The surface this binder covers is a largely helical stretch near the C-terminus of its target, a quinate/shikimate 5-dehydrogenase/glutamyl-tRNA reductase domain-containing protein from an Ignavibacteriota bacterium. Phenylalanines, methionines, leucines and isoleucines lie there among polar and charged residues.

The target sequence: MGSGKQSLSGVAYQLIKEVIKKEDAITIVGVNESTKIIAEKLNQSGFTNLNFVNRTLYKAEELAEKYSGTAYCLDRIEDPLAKSKCLFSCTGSPKYVITSDLLKNIYDKTNYPELIIDMAIPRDIDTEGINEDIKIFNLEGLKFYLEKQKENISSDLSIAEKIIEDEANVFEVWSEAQKDDAFAPFAEKMELMRQQLIDETNAQFSEDEFQLIDKFSRSLIHRLKAIVNQALRTNANQKKAS

The starting design, a 65-residue minibinder with two helices: MSSKERRIKQIEERIDELFDEIGDLVEELKKASSPEEKEELAEEIVMKAFLIIELFVLLVKVASQ

Computed backbone of the complex, before any changes:
């Protein structure tokens, strides 16, 4: 997640403050840089009723503990959503996480949500045919909103250009690091997780059994590094050829 | 088929499913155009790989009982 999403997260936060009261419930779907930024800004501003939803429950529980909120697994999304005036979503899902049928059913019973913010690409939320009174902002809408705000403060155009330029510079540096060895940070994470698992289970197994687990896990990580790096090089070659 | 053999077979089938899912994610990674998409896919691959390792540990434990 780059600093450009942090700027749009700031816009999303301002929209929430304009529409939602501090005591109103807000559902935040996904655990990443954008949702962490939103959660922090909301918490600092006195929003006390935060619901955190994630496919992996323990990640939602970590945010809920930090911000005194409530955690839900994604398959339980109806529960917090039925109580929340605002739905904020940013996940890595390639498919809709929230269907229009679900939103319609909840709205018919509750008149909630009143505000939907979807920062995901592809979008997390299917808003086709939902009630027109619901305010909907996707990533494109947030960019448009930010540009409209800057027009009203024309003396700050250089500030807007600097923000955009700063985001491009941060992204460019991040991209260069990925070109050198894009999978290395993830491979290091996998090795640390593997070693921790091995250490936790070492006493449960004979030396022969331990060697099987150690060999298998090392081989899996090695093969995945090769497969993922090859997939990333294929994308780079496609960009170069175009 | 014994209870032990059933458990081993179930664990092996789940591991095979996870390998297939990783294969699908790798194909998505080849098509991904944004760094955010690439990062999300790589993270998902990592989590599924870790689950495979946990299941293999369980497989060895069941097989050794």
């Amino acid at each position: 997640m780059g600093s450009g999403k942090q700027s749009l997260s700031g816009v999303a936060y301002q929209l929430i403050k304009e529409v939602i009261k501090k005591e109103d419930a807000i559902t935040i779907v996904g655990v990443n840089e954008s949702t962490k930024i939103i959660a922090e800004k909301l918490n600092q501003s006195g929003f006390t009723n935060l619901n955190f939803v994630n496919r992996t429950l323990y990640k939602a529980e970590e945010l809920a503990e930090k911000y005194s909120g409530t955690a839900y697994c994604l398959d339980r999304i109806e529960d917090p959503l039925a109580k929340s005036k605002c739905l904020f979503s940013c996940t890595g899902s390639p498919k809709y996480v929230i269907t229009s049928d679900l939103l319609k059913n909840i709205y018919d019973k509750t008149n909630y949500p009143e505000l939907i913010i979807d920062m995901a690409i592809p979008r997390d939320i299917d808003t086709e045919g939902i009630n027109e009174d619901i305010k909907i902002f996707n990533l494109e809408g947030l960019k448009f909103y930010l540009e409209k705000q800057k027009e009203n403060i024309s003396s700050d155009l250089s500030i807007a250009e600097k923000i955009i330029e700063d985001e491009a510079n941060v992204f460019e540096v991040w991209s260069e690091a990925q070109k050198d060895d894009a999978f290395a940070p993830f491979a290091e994470k996998m090795e640390l997780m593997r070693q921790q698992l091995i250490d936790e289970t070492n006493a449960q197994f004979s030396e022969d059994e331990f060697q099987l687990i150690d060999k298998f896990s090392r081989s899996l990580i090695h093969r995945l590094k090769a497969i993922v790096n090859q997939a990333l090089r294929t994308n780079a070659n496609q960009k170069k050829a175009s | 088929m014994s209870s032990k053999e059933r458990r081993i077979k179930q664990i092996e089938e789940r591991i095979d499913e996870l390998f297939d899912e990783i294969g699908d994610l790798v194909e998505e990674l080849k098509k991904a155009s944004s760094p955010e998409e690439k990062e999300e896919l790589a993270e998902e691959i990592v989590m599924k790989a870790f689950l495979i390792i946990e299941l293999f540990v369980l497989l060895v434990k069941v097989a050794s009982q």

Each mutant was made from the best design so far, which we will call the template. All structures and binding changes here are computational predictions rather than experimental observations. Substitutions always belong to the binder, which at the outset could not be placed confidently on the target.

## Mutant 1

We begin with K to R at position 31 and E to S at position 36, which scored level with the starting design and were not kept. R31, in helix 1, only grazed target N235, and S36, in helix 2, made no consistent contact.

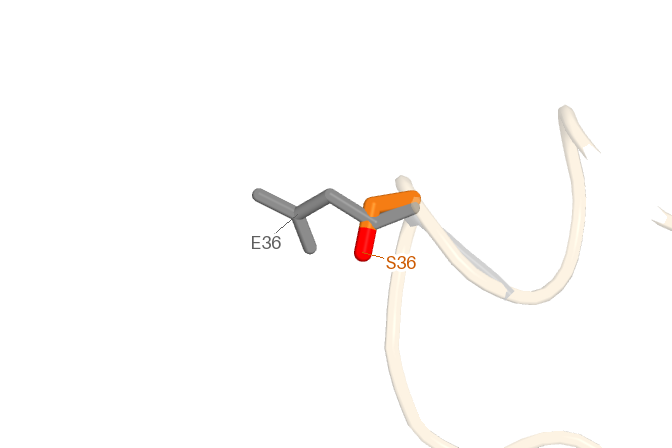
E to S at position 36, with the old side chain gray and the new one orange; target residues, blue in close-ups, are too distant to appear here. These views use one predicted model apiece and draw its polar contacts as dashes; the text goes by what most predictions agree on, which may be fewer bonds.

## Mutant 2

With F to R at position 50 and V to I at position 57, the binder was predicted to bind more tightly, and this became the template. Both sit in helix 2. R50 lay against target M193, presumably through its aliphatic stem, while I57 met target T201, F205 and I213. Isoleucine's extra carbon may suit that mostly nonpolar patch, but neither substitution was tested alone.

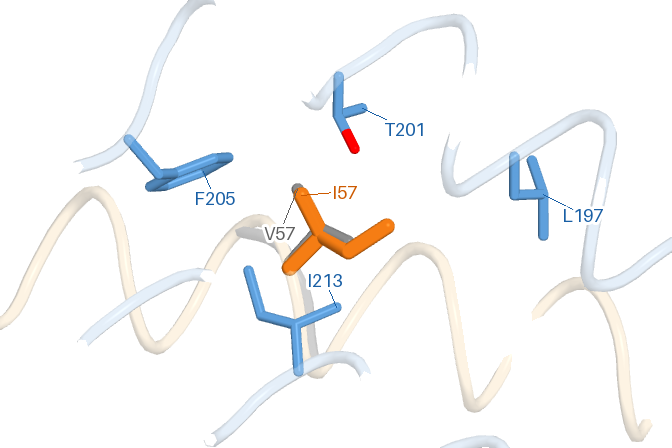
V to I at position 57, with target L197, T201, F205 and I213.

## Mutant 3

D to H at position 16 and A to W at position 42 left predicted affinity about unchanged, so the template stayed. H16 replaced a like-charge approach to target E167 with a hydrogen bond. W42 kept target F186 but exchanged F183 for L232 as the binder shifted. These attractive-looking contacts brought no net benefit.

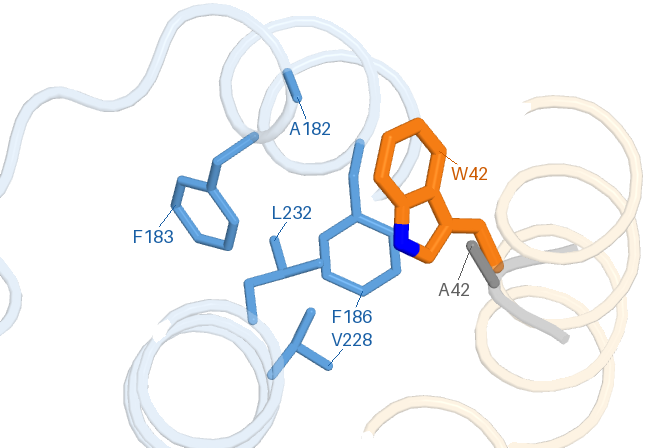
A to W at position 42, with target F183, F186, V228 and L232.

## Mutant 4

K to R at position 30 and R to V at position 50 matched the template in silico and were set aside. R30 preserved lysine's contacts with target A231 and N235, and valine still reached target M193, although the binder moved and lost some packing elsewhere. Position 50 therefore seemed not to need a charge.

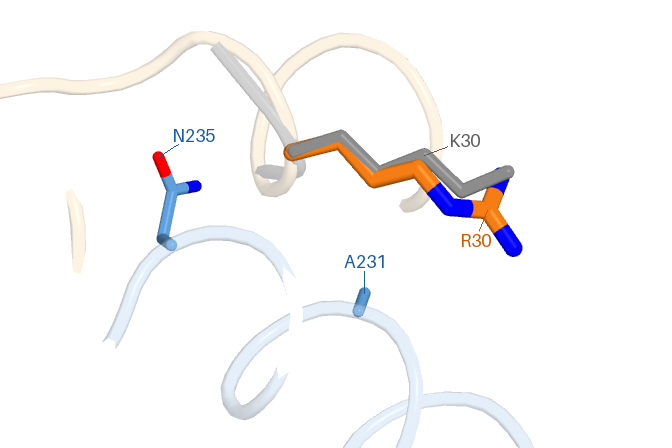
K to R at position 30, with target A231 and N235.

## Mutant 5

R to F at position 50 and A to H at position 63 scored far below the template and were discarded. The binder no longer had a reliable placement. R50 had rested on target M193, whereas A63 had no regular partner. Restoring the original bulky ring is thus a plausible cause, though histidine may have contributed.

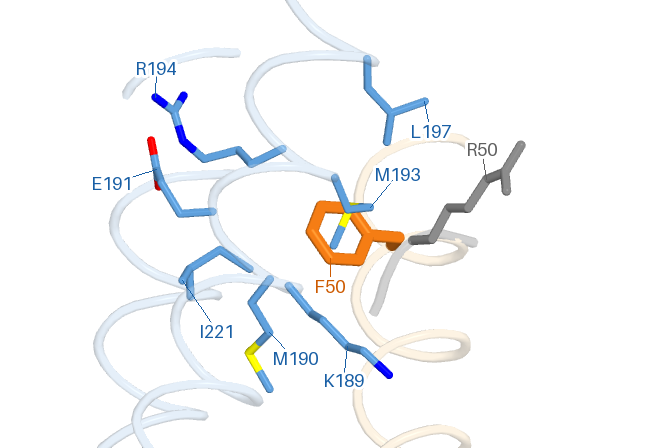
R to F at position 50, with target M190, M193, R194 and L197.

## Mutant 6

After K to Y at position 31 and R to I at position 50, the modelled interface improved greatly, giving a new template. Where lysine had brushed target N235, tyrosine leaned on target Q238. I50 retained target M193, offering a wholly nonpolar partner for methionine. The binder also shifted, bringing its K30 against target T234 and its M47 against M193 while giving up other contacts. The credit belongs to the pair.

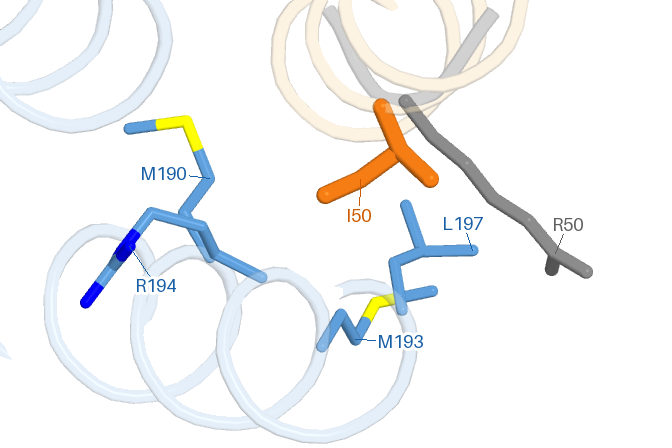
R to I at position 50, with target M190, M193, R194 and L197.

## Mutant 7

L to F at position 29 and E to Q at position 39 were expected to reduce affinity sharply and were dropped. Q39 still touched target F186. F29 kept target L232, but traded A231 for V228 and lost its backbone hydrogen bond to N235. Binder A32 and K38 also lost their bonds to N235, and Y31 left target Q238. The larger ring may have displaced this end of the binder.

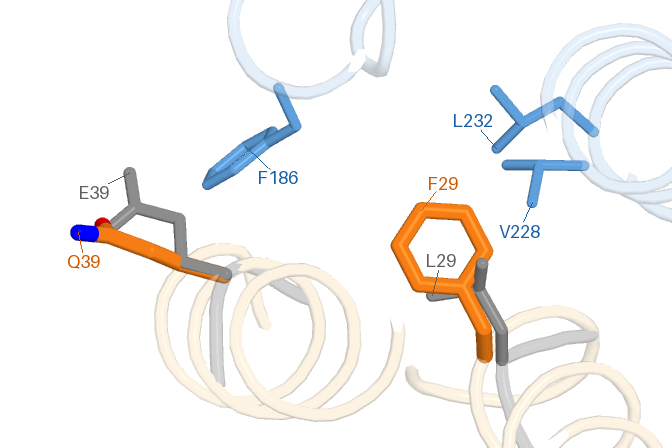
L to F at position 29 and E to Q at position 39, with target F186, V228 and L232.

## Mutant 8

The mutant carrying S to L at position 33 and S to M at position 64 was predicted to bind more weakly, and the template stood. In the loop, L33 lost serine's faint contact with target K239. M64 lay against target E209 but gave up serine's hydrogen bond, probably a poor exchange beside a carboxylate.

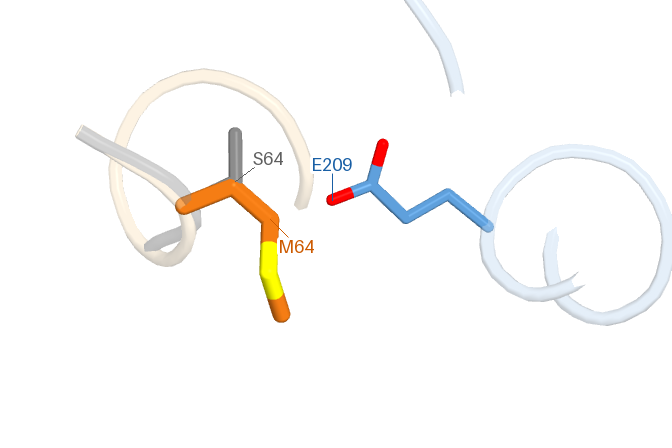
S to M at position 64, with target E209.

## Mutant 9

Y to H at position 31 and F to N at position 56 underperformed badly in silico and were rejected. F56 had spanned target L212, I213 and F216, whereas the small, polar asparagine reached only F216. H31 merely skimmed target N235 and Q238. Lost packing at either site could explain the result.

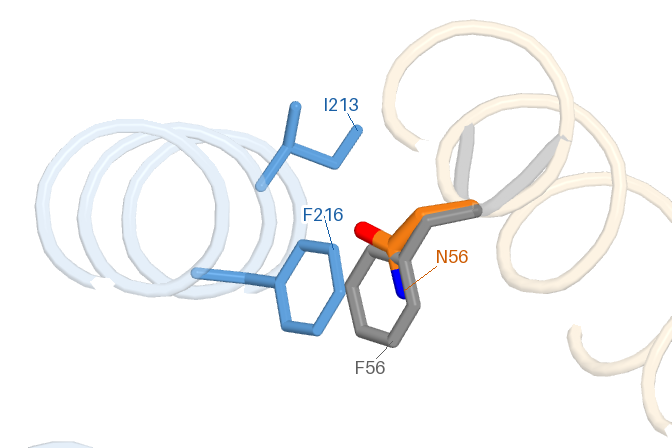
F to N at position 56, with target I213 and F216.

## Mutant 10

With K to L at position 30 and I to T at position 50, the modelled interface deteriorated severely, so neither was kept. L30 preserved lysine's contacts, but T50 scarcely reached target M193 and L197. Elsewhere, binder L29, K38 and E39 lost contacts. Threonine's smaller nonpolar surface is the likelier culprit, although it was not isolated.

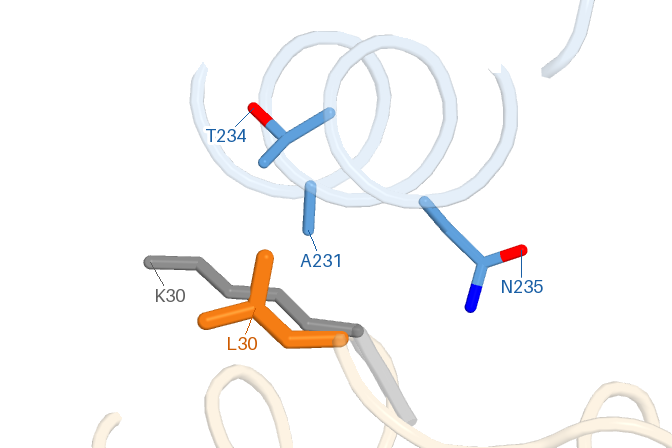
K to L at position 30, with target A231, T234 and N235.

## Mutant 11

V to I at position 26 and F to I at position 56 scored far below the template, which remained in place. V26 had touched target I227, and F56 had covered target L212, I213 and F216. The mutant could not be positioned with confidence, leaving no new contacts to interpret. Hydrophobicity alone was apparently insufficient at one or both sites.

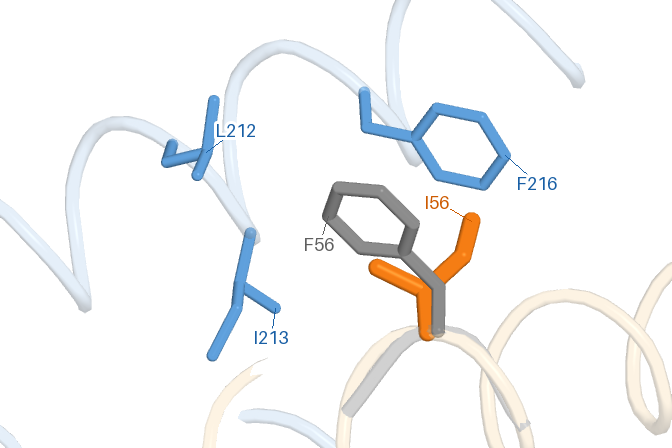
F to I at position 56, with target L212, I213 and F216.

## Mutant 12

Combining Y to H at position 31 with I to F at position 45 gave a design predicted to bind much more weakly, and it was discarded. H31 again made only glancing contacts. F45 still met target V228, but the binder moved, gaining some packing while its M47 left target M193. Both mutants containing H31 fared poorly, which casts suspicion on it without clearing F45.

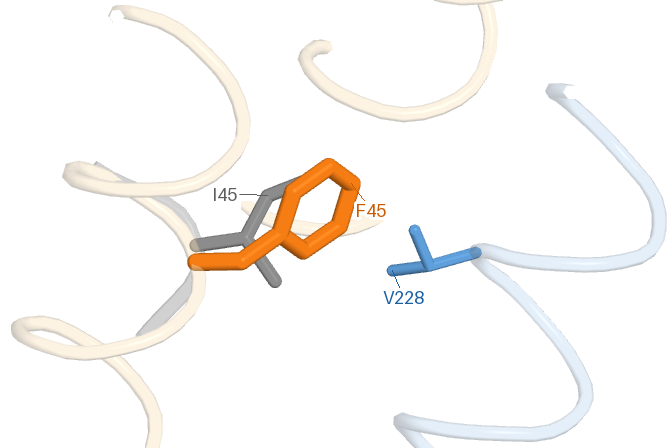
I to F at position 45, with target V228.

## Mutant 13

K to S at position 30 and I to L at position 57 were expected to reduce affinity greatly and were not adopted. K30 had engaged target A231, T234 and N235, and I57 had met target T201, F205 and I213. No dependable binding arrangement remained. Altered branching at 57 or serine's lower helix propensity might be responsible, but the contacts cannot tell us.

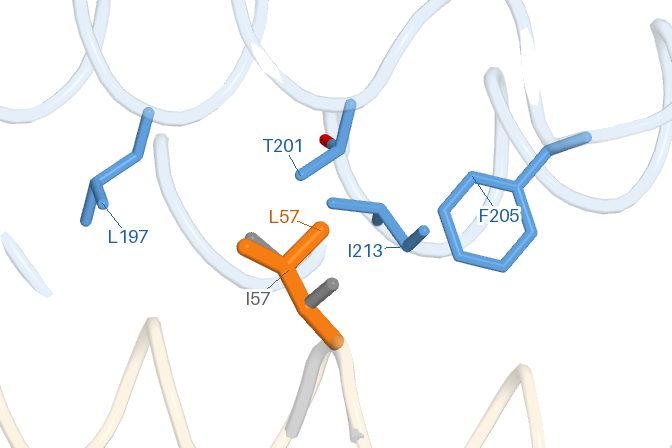
I to L at position 57, with target L197, T201, F205 and I213.

## Mutant 14

I to M at position 15 and A to L at position 42 outperformed the template in silico, and both were carried forward. M15 lightly touched target F216, where isoleucine had lacked a stable contact. L42 kept alanine's partners, target F183 and F186, and may have filled the space beside those rings more completely. Their separate contributions are unknown.

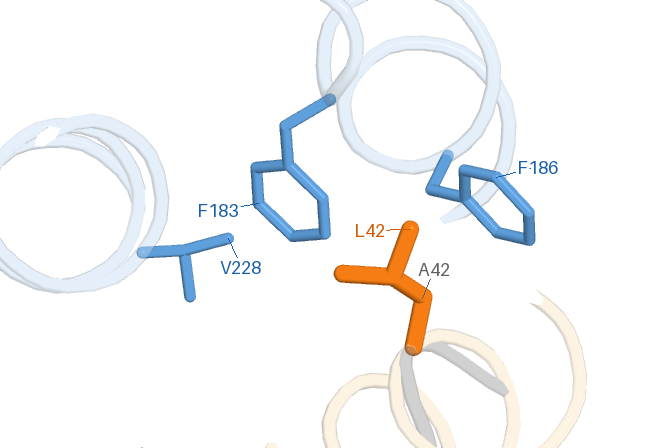
A to L at position 42, with target F183, F186 and V228.

## Mutant 15

I to L at position 22 and K to Q at position 30 scored alongside the new template without replacing it. L22 sat more firmly against target L224, and Q30 retained lysine's contacts. Binder K61 lost its hydrogen bond to target Q204, perhaps offsetting the added packing.

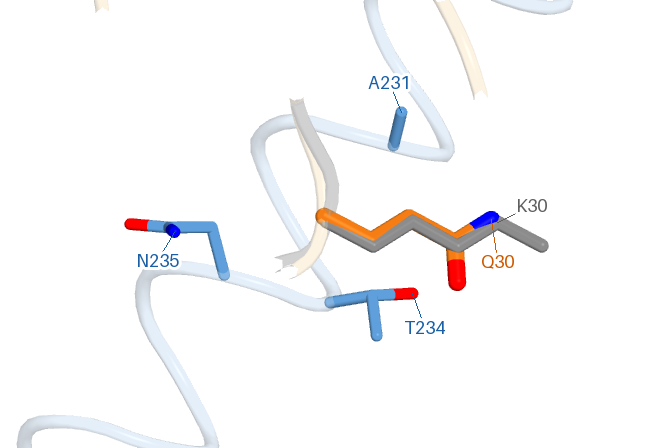
K to Q at position 30, with target A231, T234 and N235.

## Mutant 16

D to N at position 16 and A to S at position 32 made little difference to predicted binding, and the template was retained. Neither residue at 16 engaged the target steadily. Loop position 32 bonded to target N235 through its backbone, which serine could also do. The bond from binder K61 to target Q204 disappeared again, without evident cost.

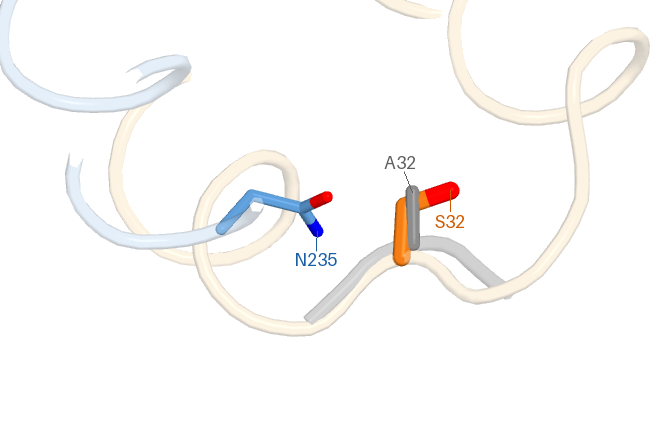
A to S at position 32, with target N235.

## Mutant 17

K to A at position 30 and M to A at position 47 performed much like the template in silico and were not kept. Even alanine at 30 maintained contact with target A231, T234 and N235. A47 lost target M193, while binder K38 exchanged its bond to N235 for a salt bridge with target D180. These and other rearrangements may have balanced out.

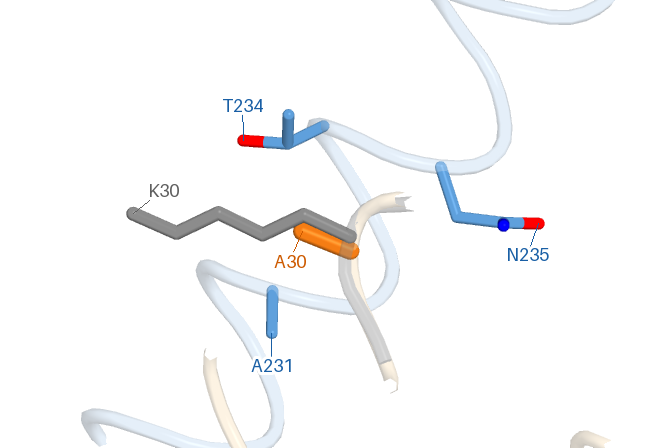
K to A at position 30, with target A231, T234 and N235.

## What the predictions favor

The best design was mutant 14, which scored far above the start and had a confidently modelled interface. It carried M15, Y31, L42, I50 and I57.

Its sequence: MSSKERRIKQIEERMDELFDEIGDLVEELKYASSPEEKEELLEEIVMKAILIIELFILLVKVASQ

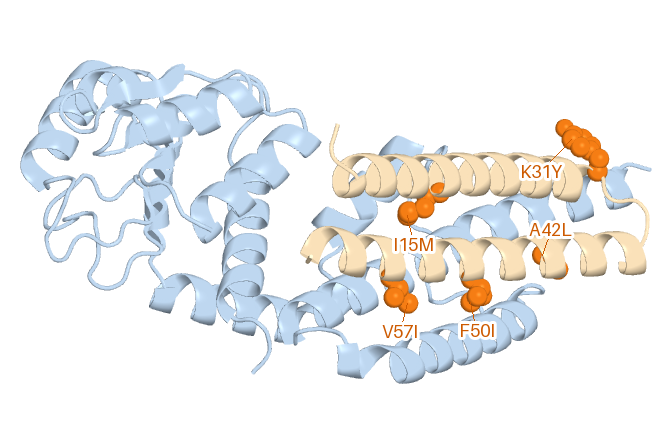
The final complex, with the target pale blue, the binder pale orange and side chains that differ from the start as orange spheres.

For this target, the predictions favor a continuous, well-fitted nonpolar face on binder helix 2. That means leucine at 42 and valine at 46 against target F183 and F186, isoleucine at 50 against target M190 and M193, and isoleucines at 52 and 53 around target L220. Farther along, they favor phenylalanine at 56 over target L212, I213 and F216, and isoleucine at 57 beside target L197, F205 and I213.

At one end of the interface, they favor binder L29, Y31 against target Q238, and backbone hydrogen bonds from positions 29, 30 and 32 to target N235. At the other, they favor a small hydrogen-bond donor at 64 for target E209. Binder positions 16 and 30 appeared to accept several side chains.

Because substitutions came in pairs, the cautions are inferences. The predictions argue against aromatic bulk at 29, 45 or 50, small polar residues at 50 or 56, and histidine at 31. Even hydrophobic swaps at 26, 56 and 57 appeared in mutants with large predicted losses, so shape seems to matter here as well as hydrophobicity.